The target was a SnoaL-like domain-containing protein, and the sequence used may represent just one domain of it.

Target sequence: MHEAREYYRAIDSHAYDDLSELLDPAFVHYRPDRTIEGREGFVEFMREKRPMKDTSHEVRTVYEADEGVAVRGRLLDSEGEALFGFVDVFEFSTAGIAAIYTYSR

The binder was a nanobody (VHH), with this starting sequence: QWQLVESGGGLVQAGGSLRLSCTASGFTSPILMMGWYRQTAGNEREWVAFILINGRINYADSVKGRFTISRDNAKNTVYLQMNSLKPEDTAVYYCAANTVDSGYGPLYWGQGTPVTVSS

Predicted structure:
Amino acid sequence: MHEAREYYRAIDSHAYDDLSELLDPAFVHYRPDRTIEGREGFVEFMREKRPMKDTSHEVRTVYEADEGVAVRGRLLDSEGEALFGFVDVFEFSTAGIAAIYTYSR
Amino acid sequence: QWQLVESGGGLVQAGGSLRLSCTASGFTSPILMMGWYRQTAGNEREWVAFILINGRINYADSVKGRFTISRDNAKNTVYLQMNSLKPEDTAVYYCAANTVDSGYGPLYWGQGTPVTVSS
């Protein structure tokens, strides 16, 4: 799914206007220990609050299903070395990415 | 429940040294990033040094060459050796961490340890 790859590109290139355009206004980001509700809150967090902004996402596998997309990948540090592995499960609406559930190892 | 326990702050003359330590316990996923921020009166907290799960270390420009961060994995402890201290280093120093489960999420914070560098 091109929207899922564009999500990572927008984050990694700090293209926050592009990121905002990909997300449903009611977007929610779910992690096991934290939830960020709302497109504006999420984009503000990514722009201003992330502890590490010089990371990149390595997309290893994209799984497509009728109800959404799952991406298996790794977060890389500024030197391209892996920090952790993840699976992001994307849910879509007519307005864009409606939710992402992130699981990390 | 999780804890970040700091020690090592205090009063020191300019040119002197201090060693801060922070021990993490009770976290339910691996520590992704652990290190130090500092805060002066009227300002936001600024990062100083941190070490990542893969061992990569980063320093703020203002402390490069004077401060050294290190980690003892057996004790879940990070240290900040602060040498050649200047009055401008006076701040409350906060241990900070996040976990793999929190990813990009907000940091967990210690209580802070004051450091005063007298001229």

The site spanned strands, helices and loops of the target. It mixed hydrophobic residues, including F45, P51, M52, L75, L83 and F84, with polar and charged ones such as R31, D33, R34, H57 and D77. Residues are numbered sequentially along each chain, without an antibody numbering scheme.

In the starting design, the binder's CDR1 lay against target P51, M52 and F84, and its CDR2 against target M52, D77, E79 and L83. CDR3 covered the widest area, hydrogen-bonding through its backbone to target R31 and placing its Y104 among target M46, R50, H57 and L75.

All structures and outcomes were computed rather than measured, with each mutation judged by how the predicted interface scored. Every mutant was built from the best binder so far, called the working design, and compared with it.

## Mutant 1: L32D and D101R

In CDR1, L32 rested against target M52 and F84. In CDR3, D101 touched target P32 and made a backbone hydrogen bond to target R31. Together, L32D and D101R were computed to be highly unfavorable, and the starting design was retained. No reliable pose emerged. Burying a carboxylate against hydrophobic residues was a plausible cause, but the charge reversal at position 101 could also have contributed.

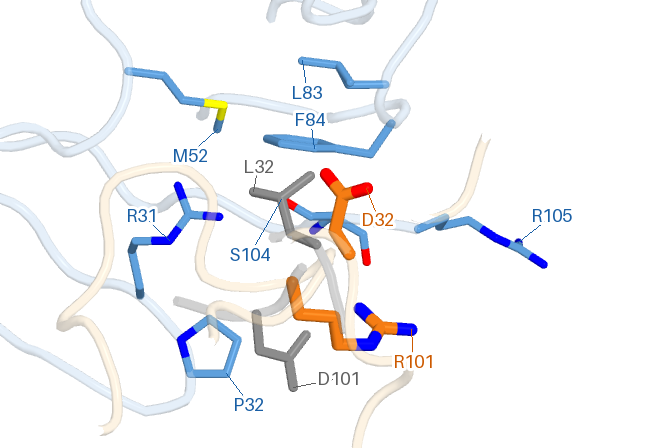
L32D and D101R laid onto the earlier pose near target R31, P32, M52 and F84, with old side chains gray, new ones orange and target residues blue. These views use one predicted model apiece and draw its polar contacts as dashes; some don't hold up in repeat predictions, and the text doesn't count them.

## Mutant 2: N54Y

N54Y replaced a CDR2 asparagine that hydrogen-bonded to target D77 and leaned on target L83. By the score this mutant was far inferior, and it was dropped. The binder could no longer be placed with confidence. Tyrosine probably could not reproduce the short amide's hydrogen bond or fit its ring into the same space.

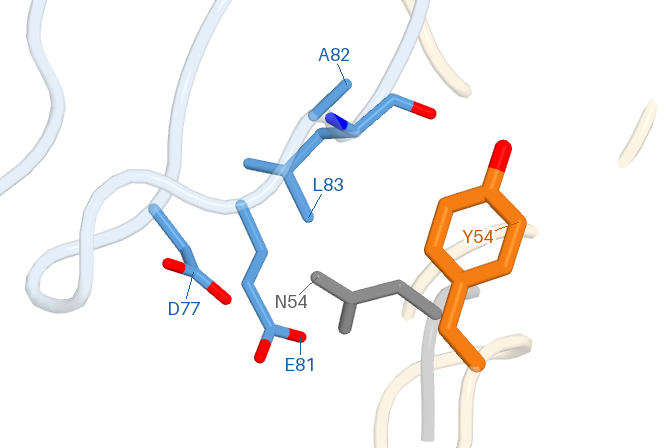
N54Y overlaid on the earlier pose, with target D77, E81, A82 and L83.

## Mutant 3: V100I and Y108K

Both mutations lay in CDR3. V100 contacted target F84, S104 and R105, with a backbone hydrogen bond to target R31, while Y108 hydrogen-bonded to target D33. The pair was computed to be favorable and entered the working design. I100 kept the same packing partners, but its backbone now bonded to target S104, and K108 made no lasting contact. Isoleucine's extra carbon may have improved the fit, although neither mutation was tested alone.

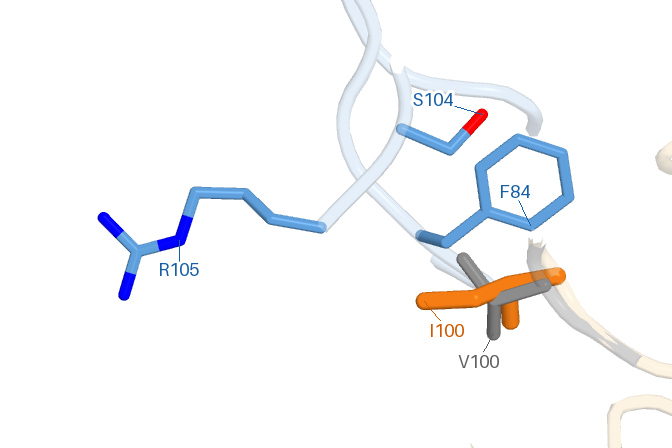
V100I beside target F84, S104 and R105.

## Mutant 4: M33L and G103Y

M33 in CDR1 lay against target P51 and M52, whereas G103 in CDR3 only grazed target R31 and F84. Combining M33L with G103Y gave a design that was superior by the score, and both were carried forward. L33 kept the contact with target M52. Y103 reached target M52, L75 and F84 and hydrogen-bonded to target T55, while its neighbors S102 and Y104 exchanged some partners. Filling the space left by glycine was a likely benefit, but its share could not be separated from that of M33L.

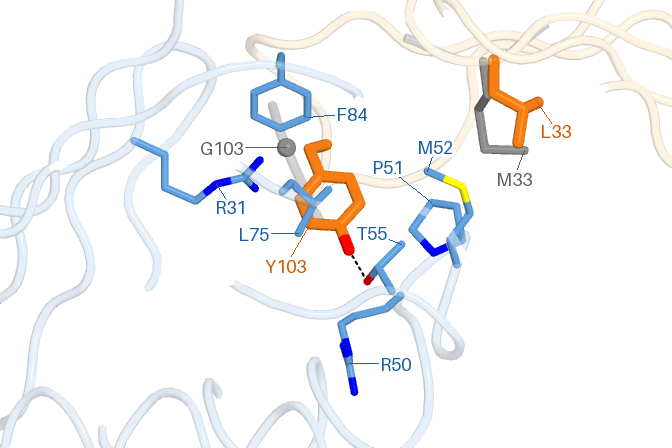
G103Y and M33L among target P51, M52, T55, L75 and F84.

## Mutant 5: P106E

P106E put an acid in place of a CDR3 proline that, at this stage, only brushed target R34 and F45. The computed effect was about neutral, so proline stayed. E106 formed a salt bridge with target R34. The cost of removing water from the charges may have cancelled their attraction.

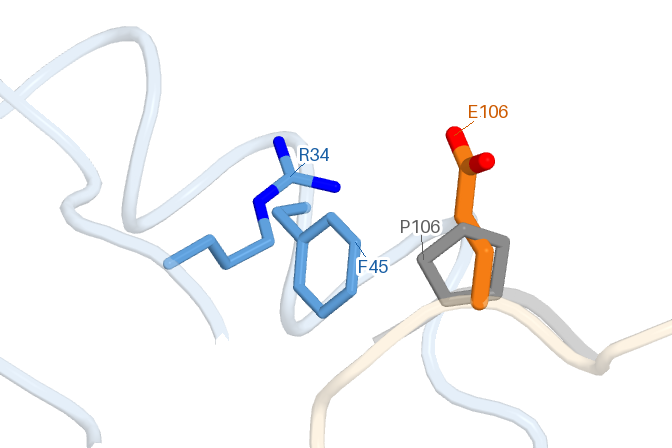
P106E next to target R34 and F45.

## Mutant 6: L32R and Y103F

Binder L32 sat against target M52, L83 and F84. Binder Y103 touched target M52, L75 and F84 and hydrogen-bonded to target T55. L32R with Y103F was computed to be strongly unfavorable and was discarded. The prediction gave no trustworthy pose. As in mutant 1, a charge had been placed at position 32, suggesting that the hydrophobic patch opposite tolerated neither sign, though a second mutation clouded both cases.

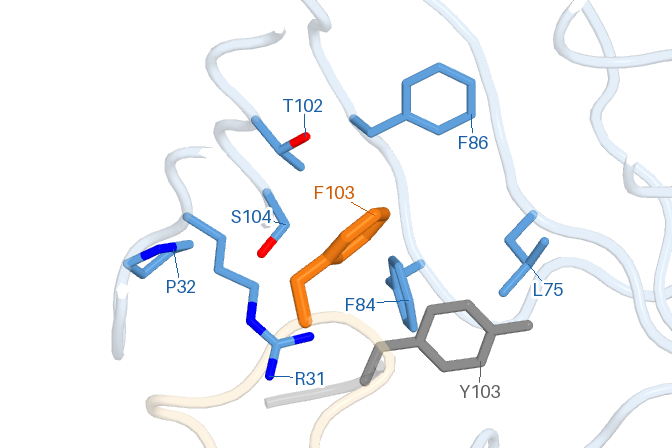
Y103F with target R31, L75, F84 and F86.

## Mutant 7: I100T

I100T placed a smaller, polar side chain where the CDR3 isoleucine met target F84, S104 and R105. The result was inferior by the score, and isoleucine was kept. T100 preserved the backbone hydrogen bond to target S104 but packed only against target F84. A new hydrogen bond from binder D101 to target S104 apparently did not repay the lost nonpolar contact.

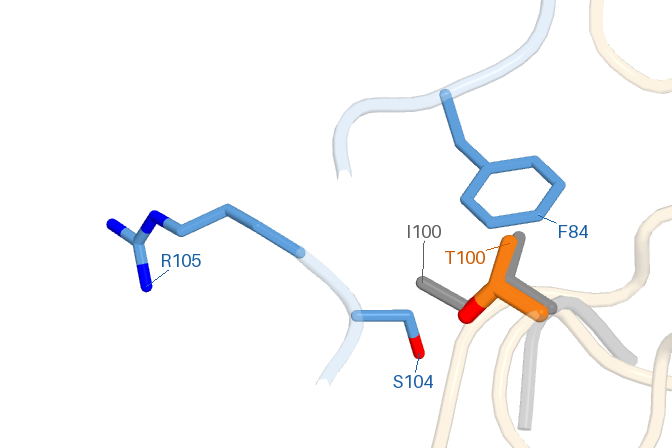
I100T alongside target F84, S104 and R105.

## Mutant 8: L33V and Y103F

L33V shortened the CDR1 residue touching target M52. Y103F removed the hydroxyl from a ring that contacted target M52, L75 and F84 and was hydrogen-bonded to target T55. Computed to be unfavorable, the pair was not adopted. V33 had no consistent partner, and F103 held target L75 and F84 but lost M52 and T55. The losses at either position, or both, could have been responsible.

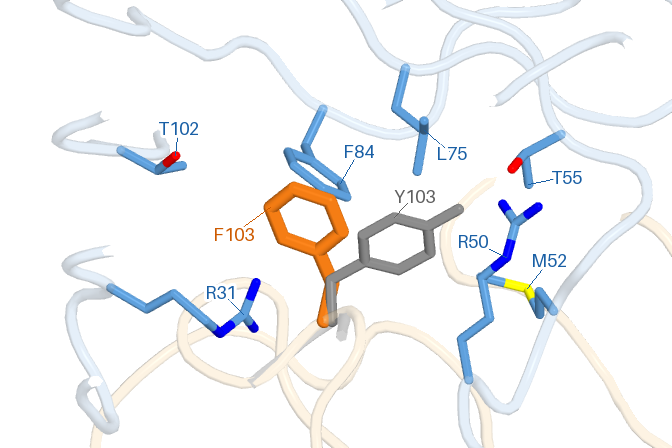
Y103F near target M52, T55, L75 and F84.

## Mutant 9: Y103L

Y103L changed the same tyrosine on its own, again starting from contacts with target M52, T55, L75 and F84. Leucine was inferior by the score, leaving the working design unchanged. L103 reached only target F84, and binder Y104 lost its contact with target R50 and its hydrogen bond to target H57. Hydrophobicity alone seemed insufficient here, perhaps because the side chain also needed length.

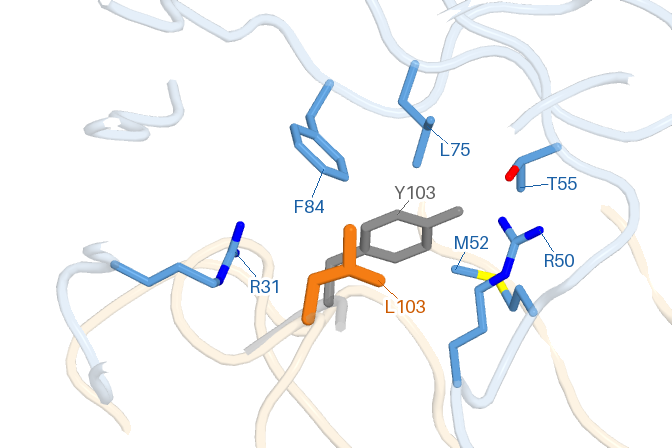
Y103L shown with target M52, T55, L75 and F84.

## Mutant 10: N98L

N98 in CDR3 made only glancing contact with target P51. N98L was computed to be favorable and joined the working design. L98 settled against that proline, whose nonpolar ring probably suited leucine better than an amide. Other CDR3 contacts shifted as well: a backbone hydrogen bond to target R31 passed from binder D101 to G105, and binder Y104 packed against target H57 in place of R31.

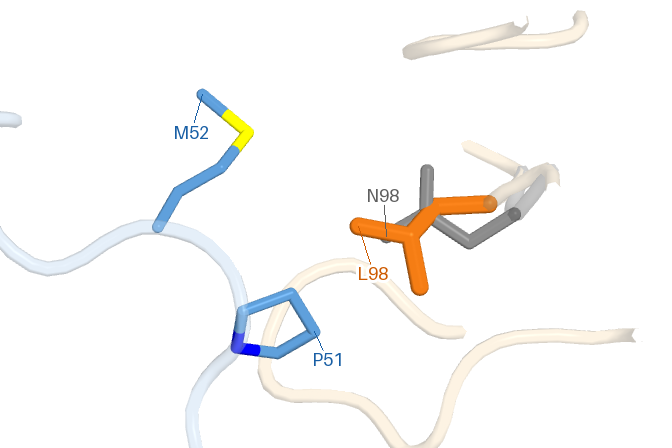
N98L beside target P51 and M52.

## Mutant 11: L33W and Y103V

Binder L33 touched target M52, and binder Y103 now rested on target L75 and F84 without its bond to T55. By the score, L33W with Y103V was inferior, and neither was kept. W33 gained no partner beyond target M52, V103 lost target L75, and the hydrogen bonds from binder Y104 to target H57 and binder G105 to target R31 disappeared. The resemblance to Y103L pointed to the short residue at 103, though tryptophan may have added a cost.

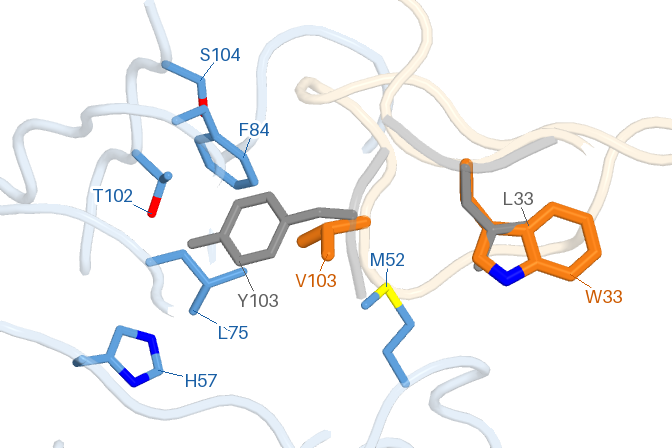
Y103V and L33W with target M52, H57, L75 and F84.

## Mutant 12: P106T

By now P106 in CDR3 was packed against target R34 and F45. P106T was computed to be unfavorable, so proline remained. T106 scarcely reached target R34, binder Y104 stopped packing against target H57, and binder G105 lost its bond to target R31. Proline may have supplied both contact and loop shape, and threonine, unlike the earlier glutamate, offered no salt bridge in exchange.

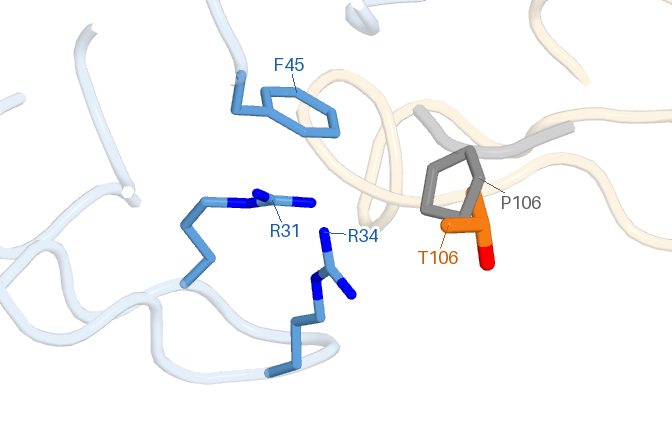
P106T near target R31, R34 and F45.

## Mutant 13: L52W

L52W enlarged a CDR2 residue lying against target M52 and L83. The mutant was roughly level with the working design by the score and was not taken forward. W52 kept both partners and added target T55, while target M52 gained a contact with binder F50 and lost one with binder L32. The larger ring seemed to redistribute packing without improving it.

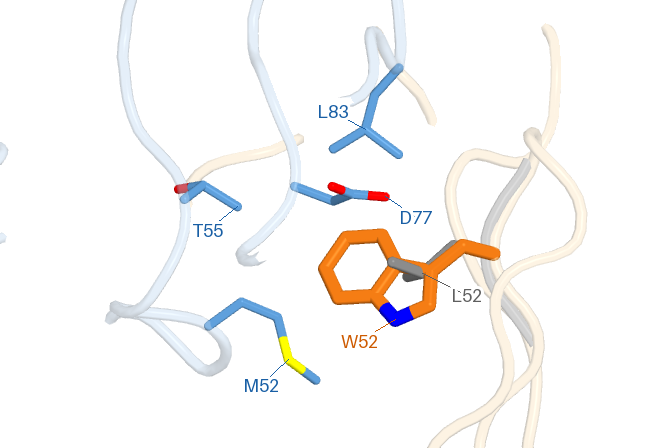
L52W among target M52, T55, D77 and L83.

## Mutant 14: R56L

R56 in CDR2 lay along target D77 and E79, forming a salt bridge with the former. R56L was computed to make little difference, and arginine was retained. L56 touched both acids without any charge pairing. The salt bridge therefore probably contributed little, as is common when water competes for the charges.

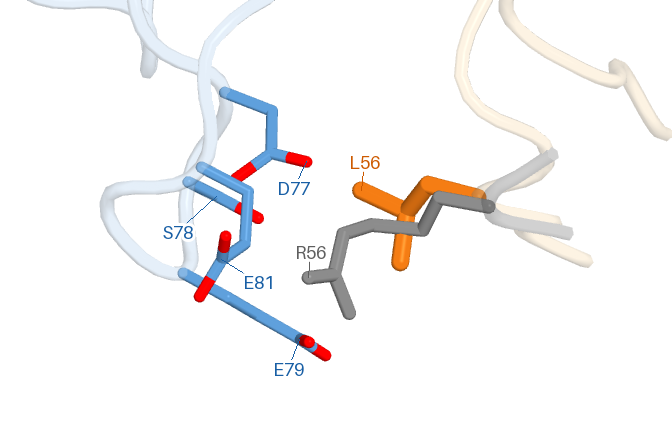
R56L with target D77, S78, E79 and E81.

## Mutant 15: G105F

G105F added a ring to a CDR3 glycine whose backbone hydrogen-bonded to target R31. The score marked this mutant as inferior, and it was set aside. F105 touched target R31, D33, R34, I36 and F45, but the backbone bond was gone and binder Y104 lost target R50. Glycine may have permitted a loop conformation worth more than all the added contact.

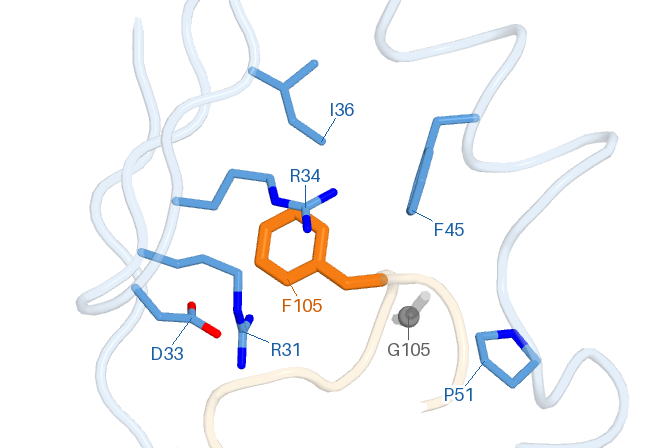
G105F among target R31, D33, R34, I36 and F45.

## Mutant 16: Y103Q

Y103Q exchanged the CDR3 ring on target L75 and F84 for a flexible amide side chain. The score was essentially unchanged, and tyrosine stayed. Q103 reached both partners, which leucine and valine had not, suggesting that reach mattered more than aromaticity. Elsewhere, binder I100 and Y104 lost hydrogen bonds, perhaps offset by new packing from binder L98 and Y104.

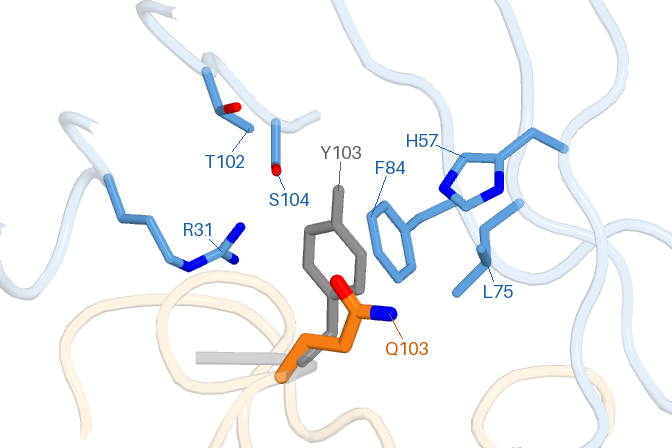
Y103Q near target H57, L75 and F84.

## Mutant 17: Y103R

Y103R put a long, positively charged side chain in place of the tyrosine contacting target L75 and F84. It was computed to be favorable and was adopted. R103 kept both contacts, extended to target F86 and formed a salt bridge with target D88. Binder S102 also gained a hydrogen bond to target D33, while binder L98 lost its packing against target P51. Arginine probably suited the site because its aliphatic stem could cross the hydrophobic residues and deliver a charge to the acid beyond.

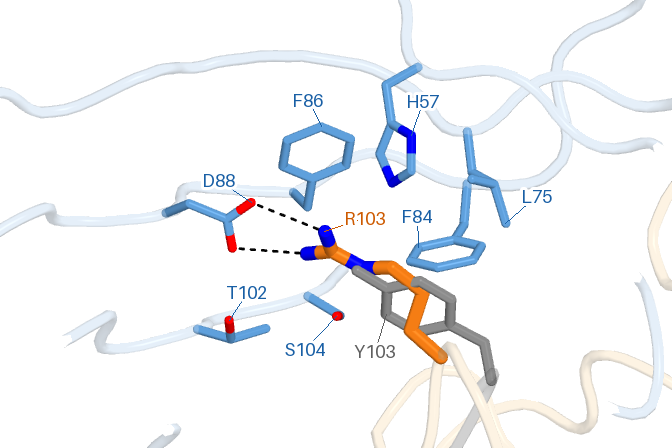
Y103R with target L75, F84, F86 and D88.

## The final design and the target's preferences

Mutant 17 was the best overall and far superior to the start by the score. It carried M33L, N98L, V100I, G103R and Y108K, and its interface was predicted with confidence.

Final sequence: QWQLVESGGGLVQAGGSLRLSCTASGFTSPILLMGWYRQTAGNEREWVAFILINGRINYADSVKGRFTISRDNAKNTVYLQMNSLKPEDTAVYYCAALTIDSRYGPLKWGQGTPVTVSS

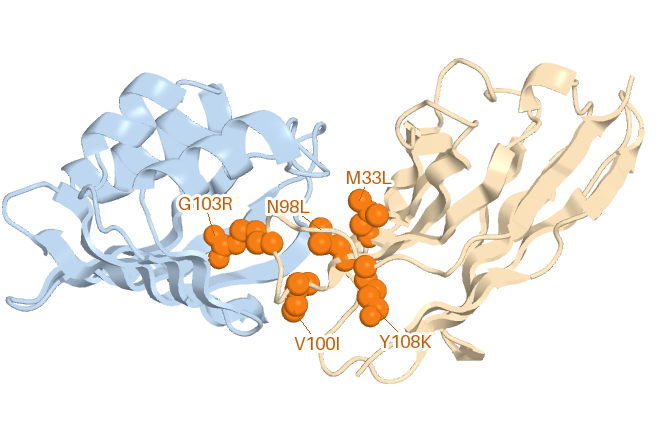
The whole final complex, with the target pale blue, the binder pale orange and side chains that differ from the start as orange spheres.

The predictions favored a binder that covered the target's M52, L83 and F84 patch with nonpolar side chains at positions 32, 33, 52 and 53, beside a compact asparagine at 54 bonded to target D77. In CDR3 they preferred leucine to asparagine at 98 and isoleucine to threonine at 100. Position 103 did best with arginine, which spanned target L75 and F84 and paired with target D88. Next to it, binder Y104, never itself mutated, hydrogen-bonded to target H57, while glycine at 105 and proline at 106 held the loop against target R31, R34 and F45.

The predictions disfavored aromatic bulk at binder positions 54 and 105, threonine at 106, shorter branched side chains at 103 and, on the evidence of double mutants only, a charge at 32. A larger ring at 52 or a salt bridge from 56 or 106 made little difference. Added contacts tended to be favored when they matched the local chemistry and left the bond between binder Y104 and target H57 in place.